Student: What surface does this 93-residue minibinder cover? Its target is a NifU N-terminal domain-containing protein from an unclassified Chloroflexota bacterium.

Target: MPGETVRDDLEMEYVLELAAAFDKQMRGHVVQNPDITFEDSNPLCGDKFKVSLKLNEDGEIEDVGFTGRGCAISRASAMVLIDEIQGHSYKDVDEVTRDMLIDELGIEINSAVRLKCAGLALRTVKTGLQKSGYKVTNAEEEDWAETD

Starting binder: RRRRRRRRARRRRRRARRFSRARAKRAERFVAVQDRVAARRGPHPALLAEFDRRAEEIVEAVEENPDGYPAGRWRSELIDLFEEIMRLQAALQ

Backbone model:
């Protein structure tokens, strides 16, 4: 079994590790009195997230919760996103892109379905913020519009 | 145009710095994955100990200077180390 096989195992196992961390952290987690609640879905694979965010007076994300169902890529991407935004200004979400999340997952994604999976959590948070009146610049909106 | 290029360069530096917040934590998770993969492939205990020792040095380097270890760098270093250890293990068996 050449090194390619080992690399494939590592890539798959890391995504599964992040997805499991997401599941463990989100299981039974309820955001109290959320400032943002929004649900989004990927109809190609049936993934659906509902995000809840609690902000403090300074606009920092005090708490983040996700419920719903997602594939391993969606859940792993959500875990990376949570780690980068919790405890920081909601404006920092603006600096996060789908490509950055994919880079942190360390996998190559070459299908429209998997690209939507990788971006679902970010789109859910960004859209939830925007619809709740929080100004964020969505640098990845063009990518959302170009999905199959 | 020159002003927009400066703004884009500043944005990329901020992005790189932002993703450094949990970089050592992610590297540690990756090492734990490598340990589990090695265990399933029939590990040689001395080689696993050597992997763990050297992987810890990489994780500590990421922790000390996370901005110098973007995902592509820390991951490549850990993968290169793991592949070296797995090649040595195959040669012994």
């Amino acid at each position: 079994m050449p090194g390619e096989t080992v690399r494939d195992d590592l890539e798959m196992e890391y995504v599964l590790e992040l997805a499991a961390a997401f599941d463990k952290q989100m299981r039974g987690h309820v955001v109290q009195n959320p400032d943002i609640t929004f649900e989004d879905s990927n109809p190609l694979c049936g993934d659906k997230f509902k995000v809840s965010l609690k902000l403090n007076e300074d606009g920092e994300i005090e708490d983040v919760g996700f419920t719903g169902r997602g594939c391993a890529i969606s859940r792993a991407s959500a875990m990376v996103l949570i780690d980068e935004i919790q405890g920081h200004s909601y404006k920092d979400v603006d600096e996060v892109t789908r490509d950055m999340l994919i880079d942190e997952l360390g996998i190559e994604i070459n299908s429209a379905v998997r690209l939507k999976c990788a971006g679902l959590a970010l789109r859910t948070v960004k859209t939830g913020l925007q619809k709740s009146g929080y100004k964020v610049t969505n640098a990845e909106e063009e990518d959302w519009a170009e999905t199959d | 145009r020159r002003r927009r290029r400066r703004r884009r360069a500043r944005r990329r530096r901020r992005r790189a710095r932002r993703f450094s917040r949990a970089r050592a934590k992610r590297a540690e998770r990756f090492v734990a994955v490598q340990d589990r993969v090695a265990a399933r492939r029939g590990p040689h205990p001395a080689l696993l100990a050597e992997f763990d020792r050297r992987a810890e040095e990489i994780v500590e380097a990421v922790e000390e200077n996370p901005d110098g270890y973007p995902a592509g760098r820390w991951r490549s270093e850990l993968i290169d180390l793991f592949e070296e250890i797995m090649r040595l293990q195959a040669a012994l068996q």

Tutor: A mostly helical, strongly acidic surface. The target's Asp9, Glu13, Glu17, Asp83, Glu84, Asp92 and Glu104 surround nonpolar patches at Leu10 and Tyr14 and at Val96, Met100 and Leu101. The binder meets it with helices 1 and 3. All structures and binding effects here are computed and await experimental testing.

Student: Take the binder mutations Arg15 to Ala and Arg75 to Ile. Arg15 lies against target Glu95 and Met100, and Arg75 hydrogen-bonds to the target backbone at Asp103 and Glu104.

Tutor: Predicted affinity is lower, and the mutant has no reliable docked position. Neither new side chain can donate a hydrogen bond, which may explain it, but their effects can't be separated.

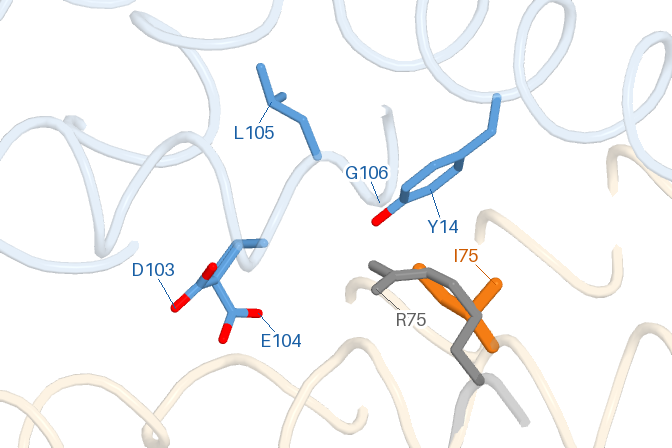
Arg75 to Ile near target Asp103, Glu104 and Gly106, with the old side chain gray, the new one orange and target residues blue. In every panel, a dashed line is a polar contact in that particular model; a bond that most other predictions lack is treated as absent in the text.

Student: What about Ala32 to Val in helix 1 with Leu92 to Glu in helix 3? Neither has a lasting target contact.

Tutor: The pair comes out ahead in the prediction and makes the best design so far. Both stay off the interface, while binder Arg26 gains a backbone hydrogen bond to target Tyr14. Any benefit is probably indirect.

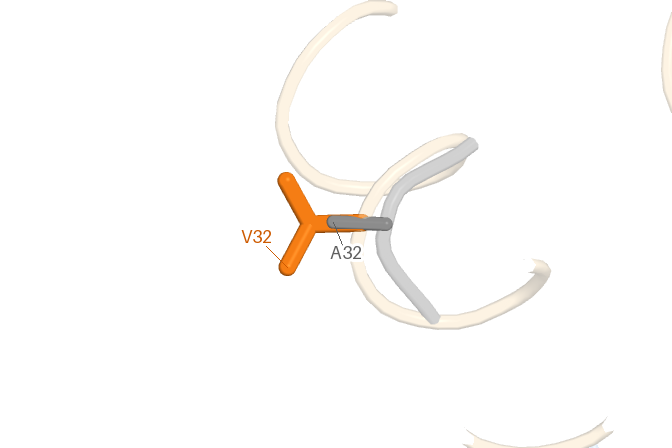
Ala32 to Val, with no target residue close enough to draw.

Student: On that design, Lys25 to Glu and Arg41 to Trp? These helix 1 residues form salt bridges with target Asp83 and Asp9, respectively.

Tutor: The calculation strongly disfavors this mutant and cannot place it with confidence. Glutamate would likely repel Asp83, and tryptophan offers Asp9 no charge. Either could be responsible.

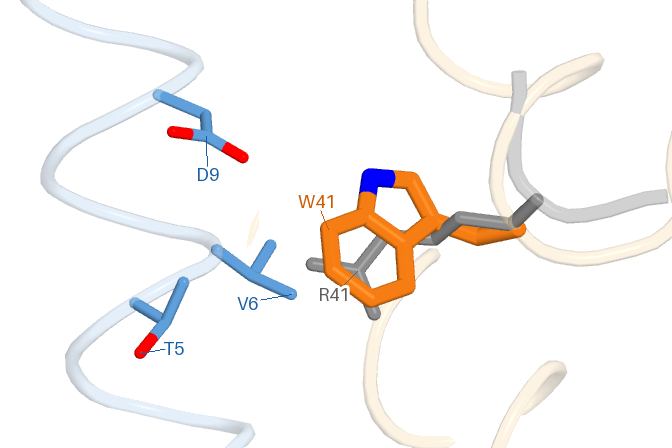
Arg41 to Trp, laid onto the earlier pose beside target Thr5, Val6 and Asp9.

Student: And Arg29 to Leu alone? In helix 1, it only grazes target Tyr14, Glu17, Leu18 and Ala21.

Tutor: Predicted affinity is much lower, with no dependable binding arrangement. Such faint contacts don't explain that. Perhaps the positive charge matters near so many acids, even without a steady partner.

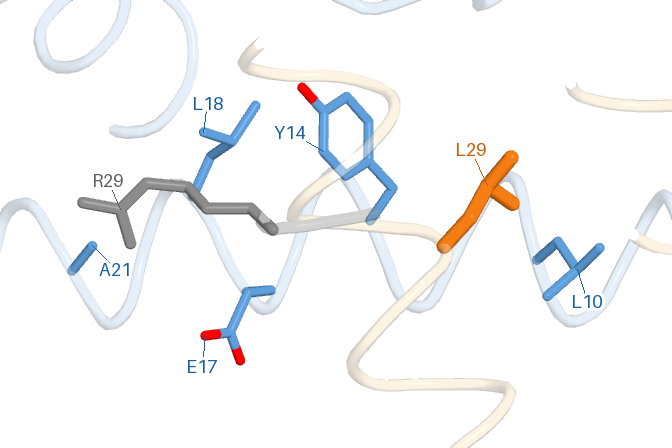
Arg29 to Leu, laid onto the earlier pose near target Tyr14, Glu17, Leu18 and Ala21.

Student: Suppose Arg14 to Tyr joins Arg40 to Glu. Arg14 brushes target Asp92 and Glu95, while Arg40 pairs with target Glu13.

Tutor: That comes out far behind in the prediction, and its placement is uncertain. Turning a salt bridge into two facing acids is a plausible cause, though losing Arg14's charge may contribute.

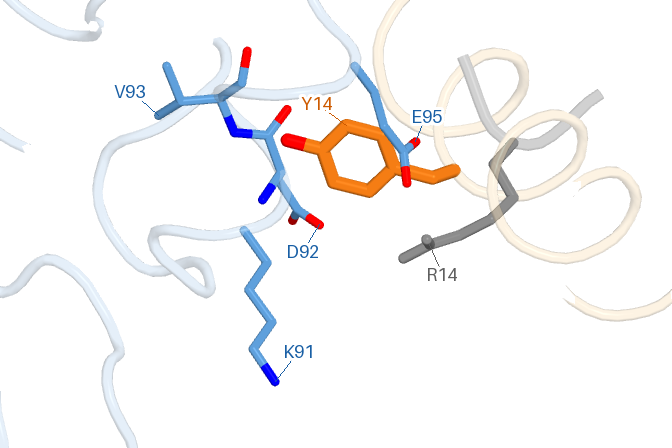
Arg14 to Tyr, laid onto the earlier pose near target Asp92 and Glu95.

Student: How does Glu63 to Arg fare? It sits in helix 2, without a regular target partner.

Tutor: The calculation favors it, so it becomes the best design so far. Arg63 has no partner either. Binder Arg18 gains contact with target Glu95 as Arg15 loses it, and binder Arg23 loses a salt bridge to target Glu104. Extra positive charge may suit this acidic target at a distance.

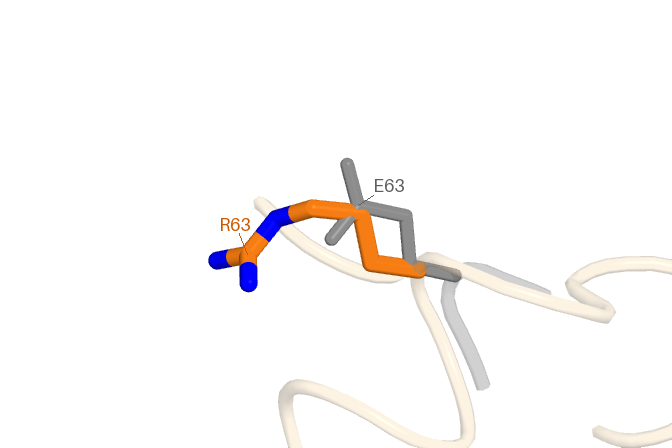
Glu63 to Arg, with no target residue within drawing range.

Student: From there, Arg18 to Leu with Arg75 to Pro? Arg18 now rests on target Met100 and pairs with Glu95, and Arg75 still bonds to the target backbone.

Tutor: This mutant has lower predicted affinity. Leu18 still touches both residues but has no salt bridge, and Pro75 loses hold of the target. Proline may also disturb helix 3.

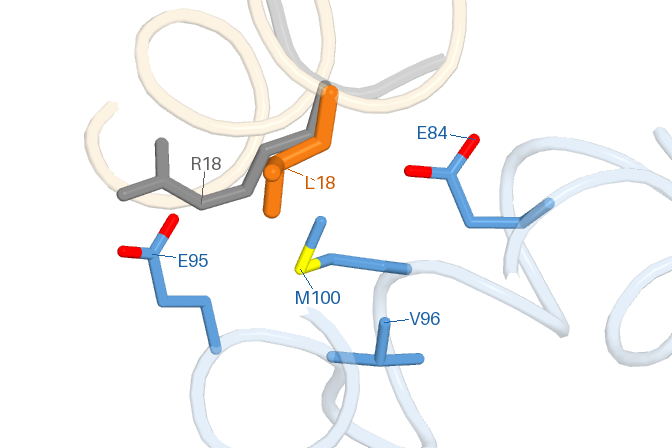
Arg18 to Leu among target Glu84, Glu95, Val96 and Met100.

Student: What if it's Arg18 to Ser, with Gly72 to Glu? Arg18 has those same partners, and Gly72, in helix 3, has no steady one.

Tutor: Predicted affinity is higher, and this is now the best design so far. Ser18 just skims target Glu84 and Asp92, and Glu72 stays off the interface. Binder Arg23 regains target Glu104, while binder Ala22 and Arg26 settle against target Asp83 and Glu84. Serine might make room, or replacing glycine might steady the helix; neither mutation is isolated.

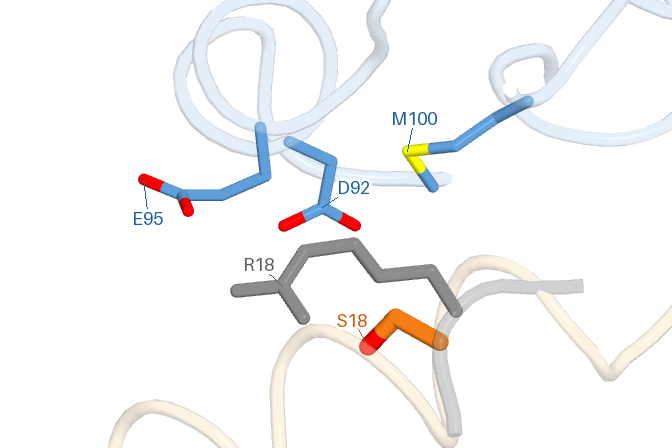
Arg18 to Ser near target Asp92, Glu95 and Met100.

Student: Building on that, Arg26 to His and Phe30 to Leu, both in helix 1? Arg26 touches target Val80 and forms salt bridges with Glu84 and Glu104. Phe30 lies on target Leu10 and Tyr14.

Tutor: Together they come out far behind in the prediction. His26 hydrogen-bonds to target Asp83 and Glu104, but the salt bridges are gone, and Leu30 keeps only Tyr14. Lost charge and lost nonpolar contact could both matter.

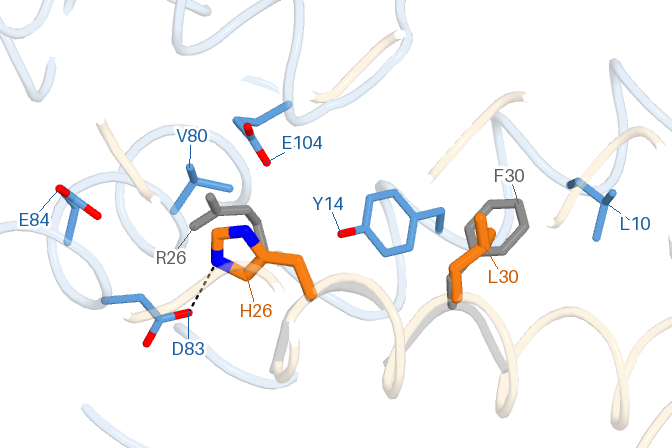
Arg26 to His and Phe30 to Leu, with target Leu10, Tyr14, Asp83, Glu84 and Glu104.

Student: And Arg26 to His with Ser18 to Leu? Arg26 starts with those same bridges, Ser18 with its glancing contacts.

Tutor: The calculation disfavors this pair. Leu18 reaches target Val96, but binder Phe19 loses that contact, and His26 only brushes its neighbors. Histidine, shorter and mostly neutral, seems a poor substitute for arginine between acids, though it never appears alone.

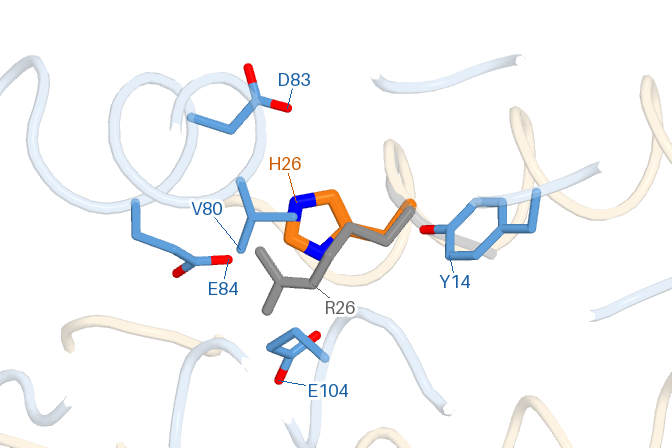
Arg26 to His near target Val80, Asp83, Glu84 and Glu104.

Student: Consider Phe19 to Tyr with Ile79 to Val. Phe19, in helix 1, nestles against target Glu84, Val96, Met100, Leu101 and Glu104. Ile79, in helix 3, touches target Arg7.

Tutor: Predicted affinity is lower. Val79 still meets Arg7, but Tyr19 retains only Glu84, and binder Arg21 loses target His88. I suspect the added hydroxyl suits that greasy patch poorly, although valine may share the blame.

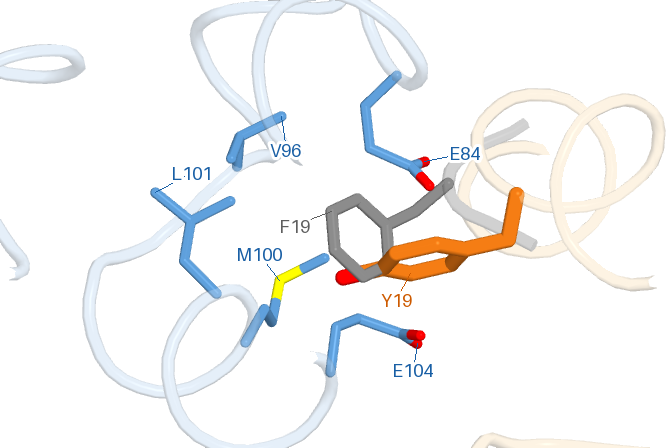
Phe19 to Tyr beside target Glu84, Val96, Met100, Leu101 and Glu104.

Student: What happens with Ala71 to Thr and Arg75 to Tyr? Ala71 sits against target Glu104, and Arg75 bonds to the target backbone there and at Asp103.

Tutor: They are strongly disfavored by the calculation. The binder shifts, neither new residue keeps a steady contact, and binder Arg21 loses its salt bridge to target Asp92. Threonine may crowd the site, or tyrosine may fail to replace arginine's hydrogen bonds.

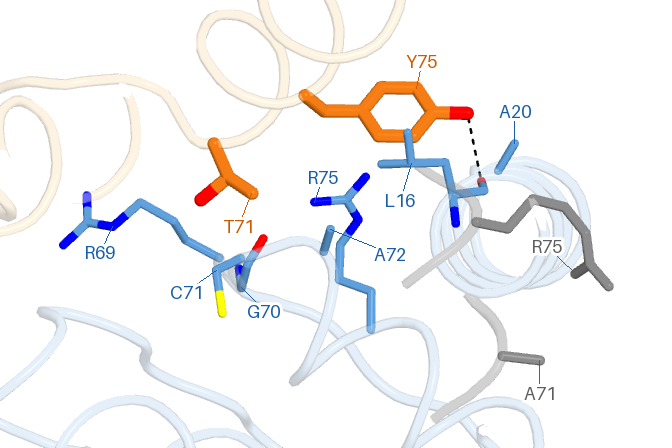
Arg75 to Tyr and Ala71 to Thr, with the old binder laid onto the new pose near target Leu16, Ala20, Arg69 and Cys71.

Student: What about Phe30 to Leu by itself, where the ring meets target Leu10 and Tyr14?

Tutor: Predicted affinity is much lower. Leu30 holds neither, and binder Ala22, Arg26 and Arg75 lose contacts too. The broad aromatic ring probably fills this patch as leucine can't. This mutation alone could account for the earlier result with His26.

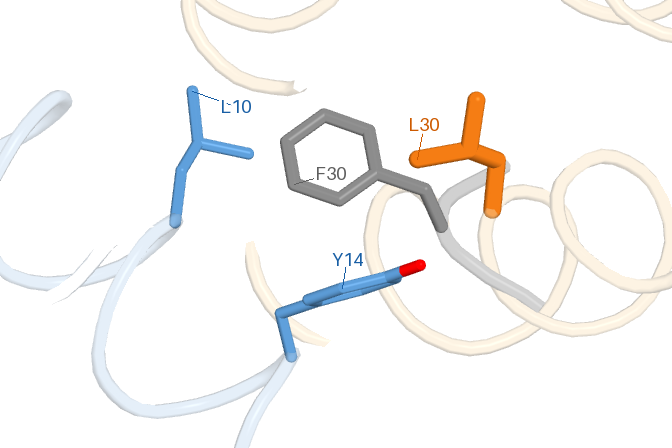
Phe30 to Leu beside target Leu10 and Tyr14.

Student: And Arg75 to Val alone, at the position that bonds to the backbone of target Asp103 and Glu104?

Tutor: It comes out behind in the prediction. Val75 touches target Gly106, but those hydrogen bonds disappear, and binder Phe30 slips off target Leu10. Arginine's reach and hydrogen-bond donors seem to matter, which fits the isoleucine, proline and tyrosine mutants too.

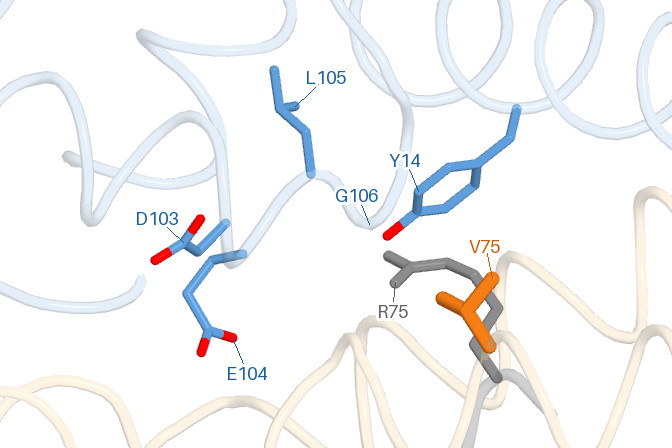
Arg75 to Val near target Asp103, Glu104, Leu105 and Gly106.

Student: How about Glu64 to Arg in helix 2 with Asp67 to Glu in a loop? Neither consistently touches the target.

Tutor: Predicted affinity is essentially unchanged, so the pair isn't kept. Both remain off the interface. Added positive charge apparently doesn't help everywhere.

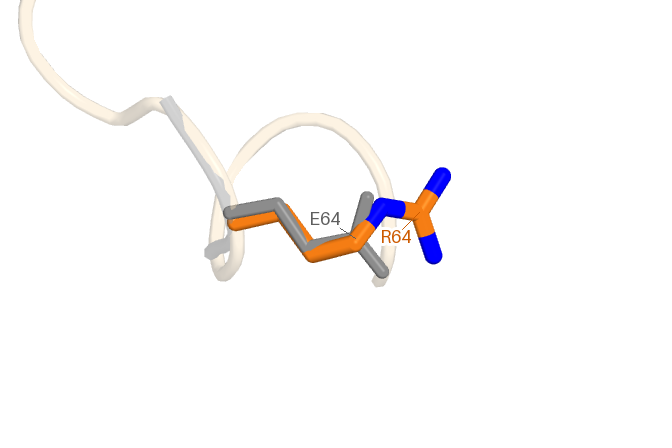
Glu64 to Arg, with no target residue near enough to show.

Student: Which design is best overall?

Tutor: The one carrying Arg18 to Ser, Ala32 to Val, Glu63 to Arg, Gly72 to Glu and Leu92 to Glu. It comes out far ahead of the start in the prediction, with a confidently modelled interface.

Final binder: RRRRRRRRARRRRRRARSFSRARAKRAERFVVVQDRVAARRGPHPALLAEFDRRAEEIVEAVRENPDGYPAERWRSELIDLFEEIMRLQAAEQ

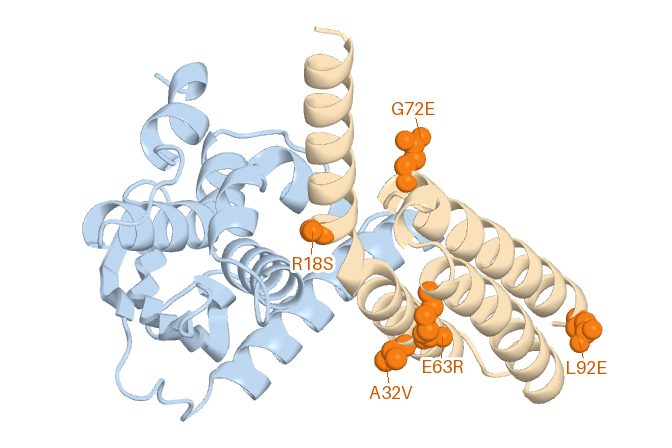
The final complex, with the target pale blue, the binder pale orange and side chains that differ from the start as orange spheres.

Student: So what does this target want from a binder?

Tutor: The predictions favor aromatic anchors surrounded by positive side chains. Binder Phe30 covers target Leu10 and Tyr14, and binder Phe19 covers target Val96, Met100 and Leu101. Binder Arg26 bridges target Glu84 and Glu104, while Arg75 bonds to the target backbone. Binder Lys25 and Arg29 pair with target Asp83, Arg40 with target Glu13, and Arg41 with target Asp9.

The evidence is clearest for keeping Phe30, Arg29 and Arg75, each mutated alone; the others rest on paired mutations. Position 18 can be small, and the remaining retained mutations lie off the interface. The predictions argue against shrinking the Phe30 anchor, adding a hydroxyl at Phe19, stripping away Arg75's hydrogen bonds, or facing the target's acids with more acids.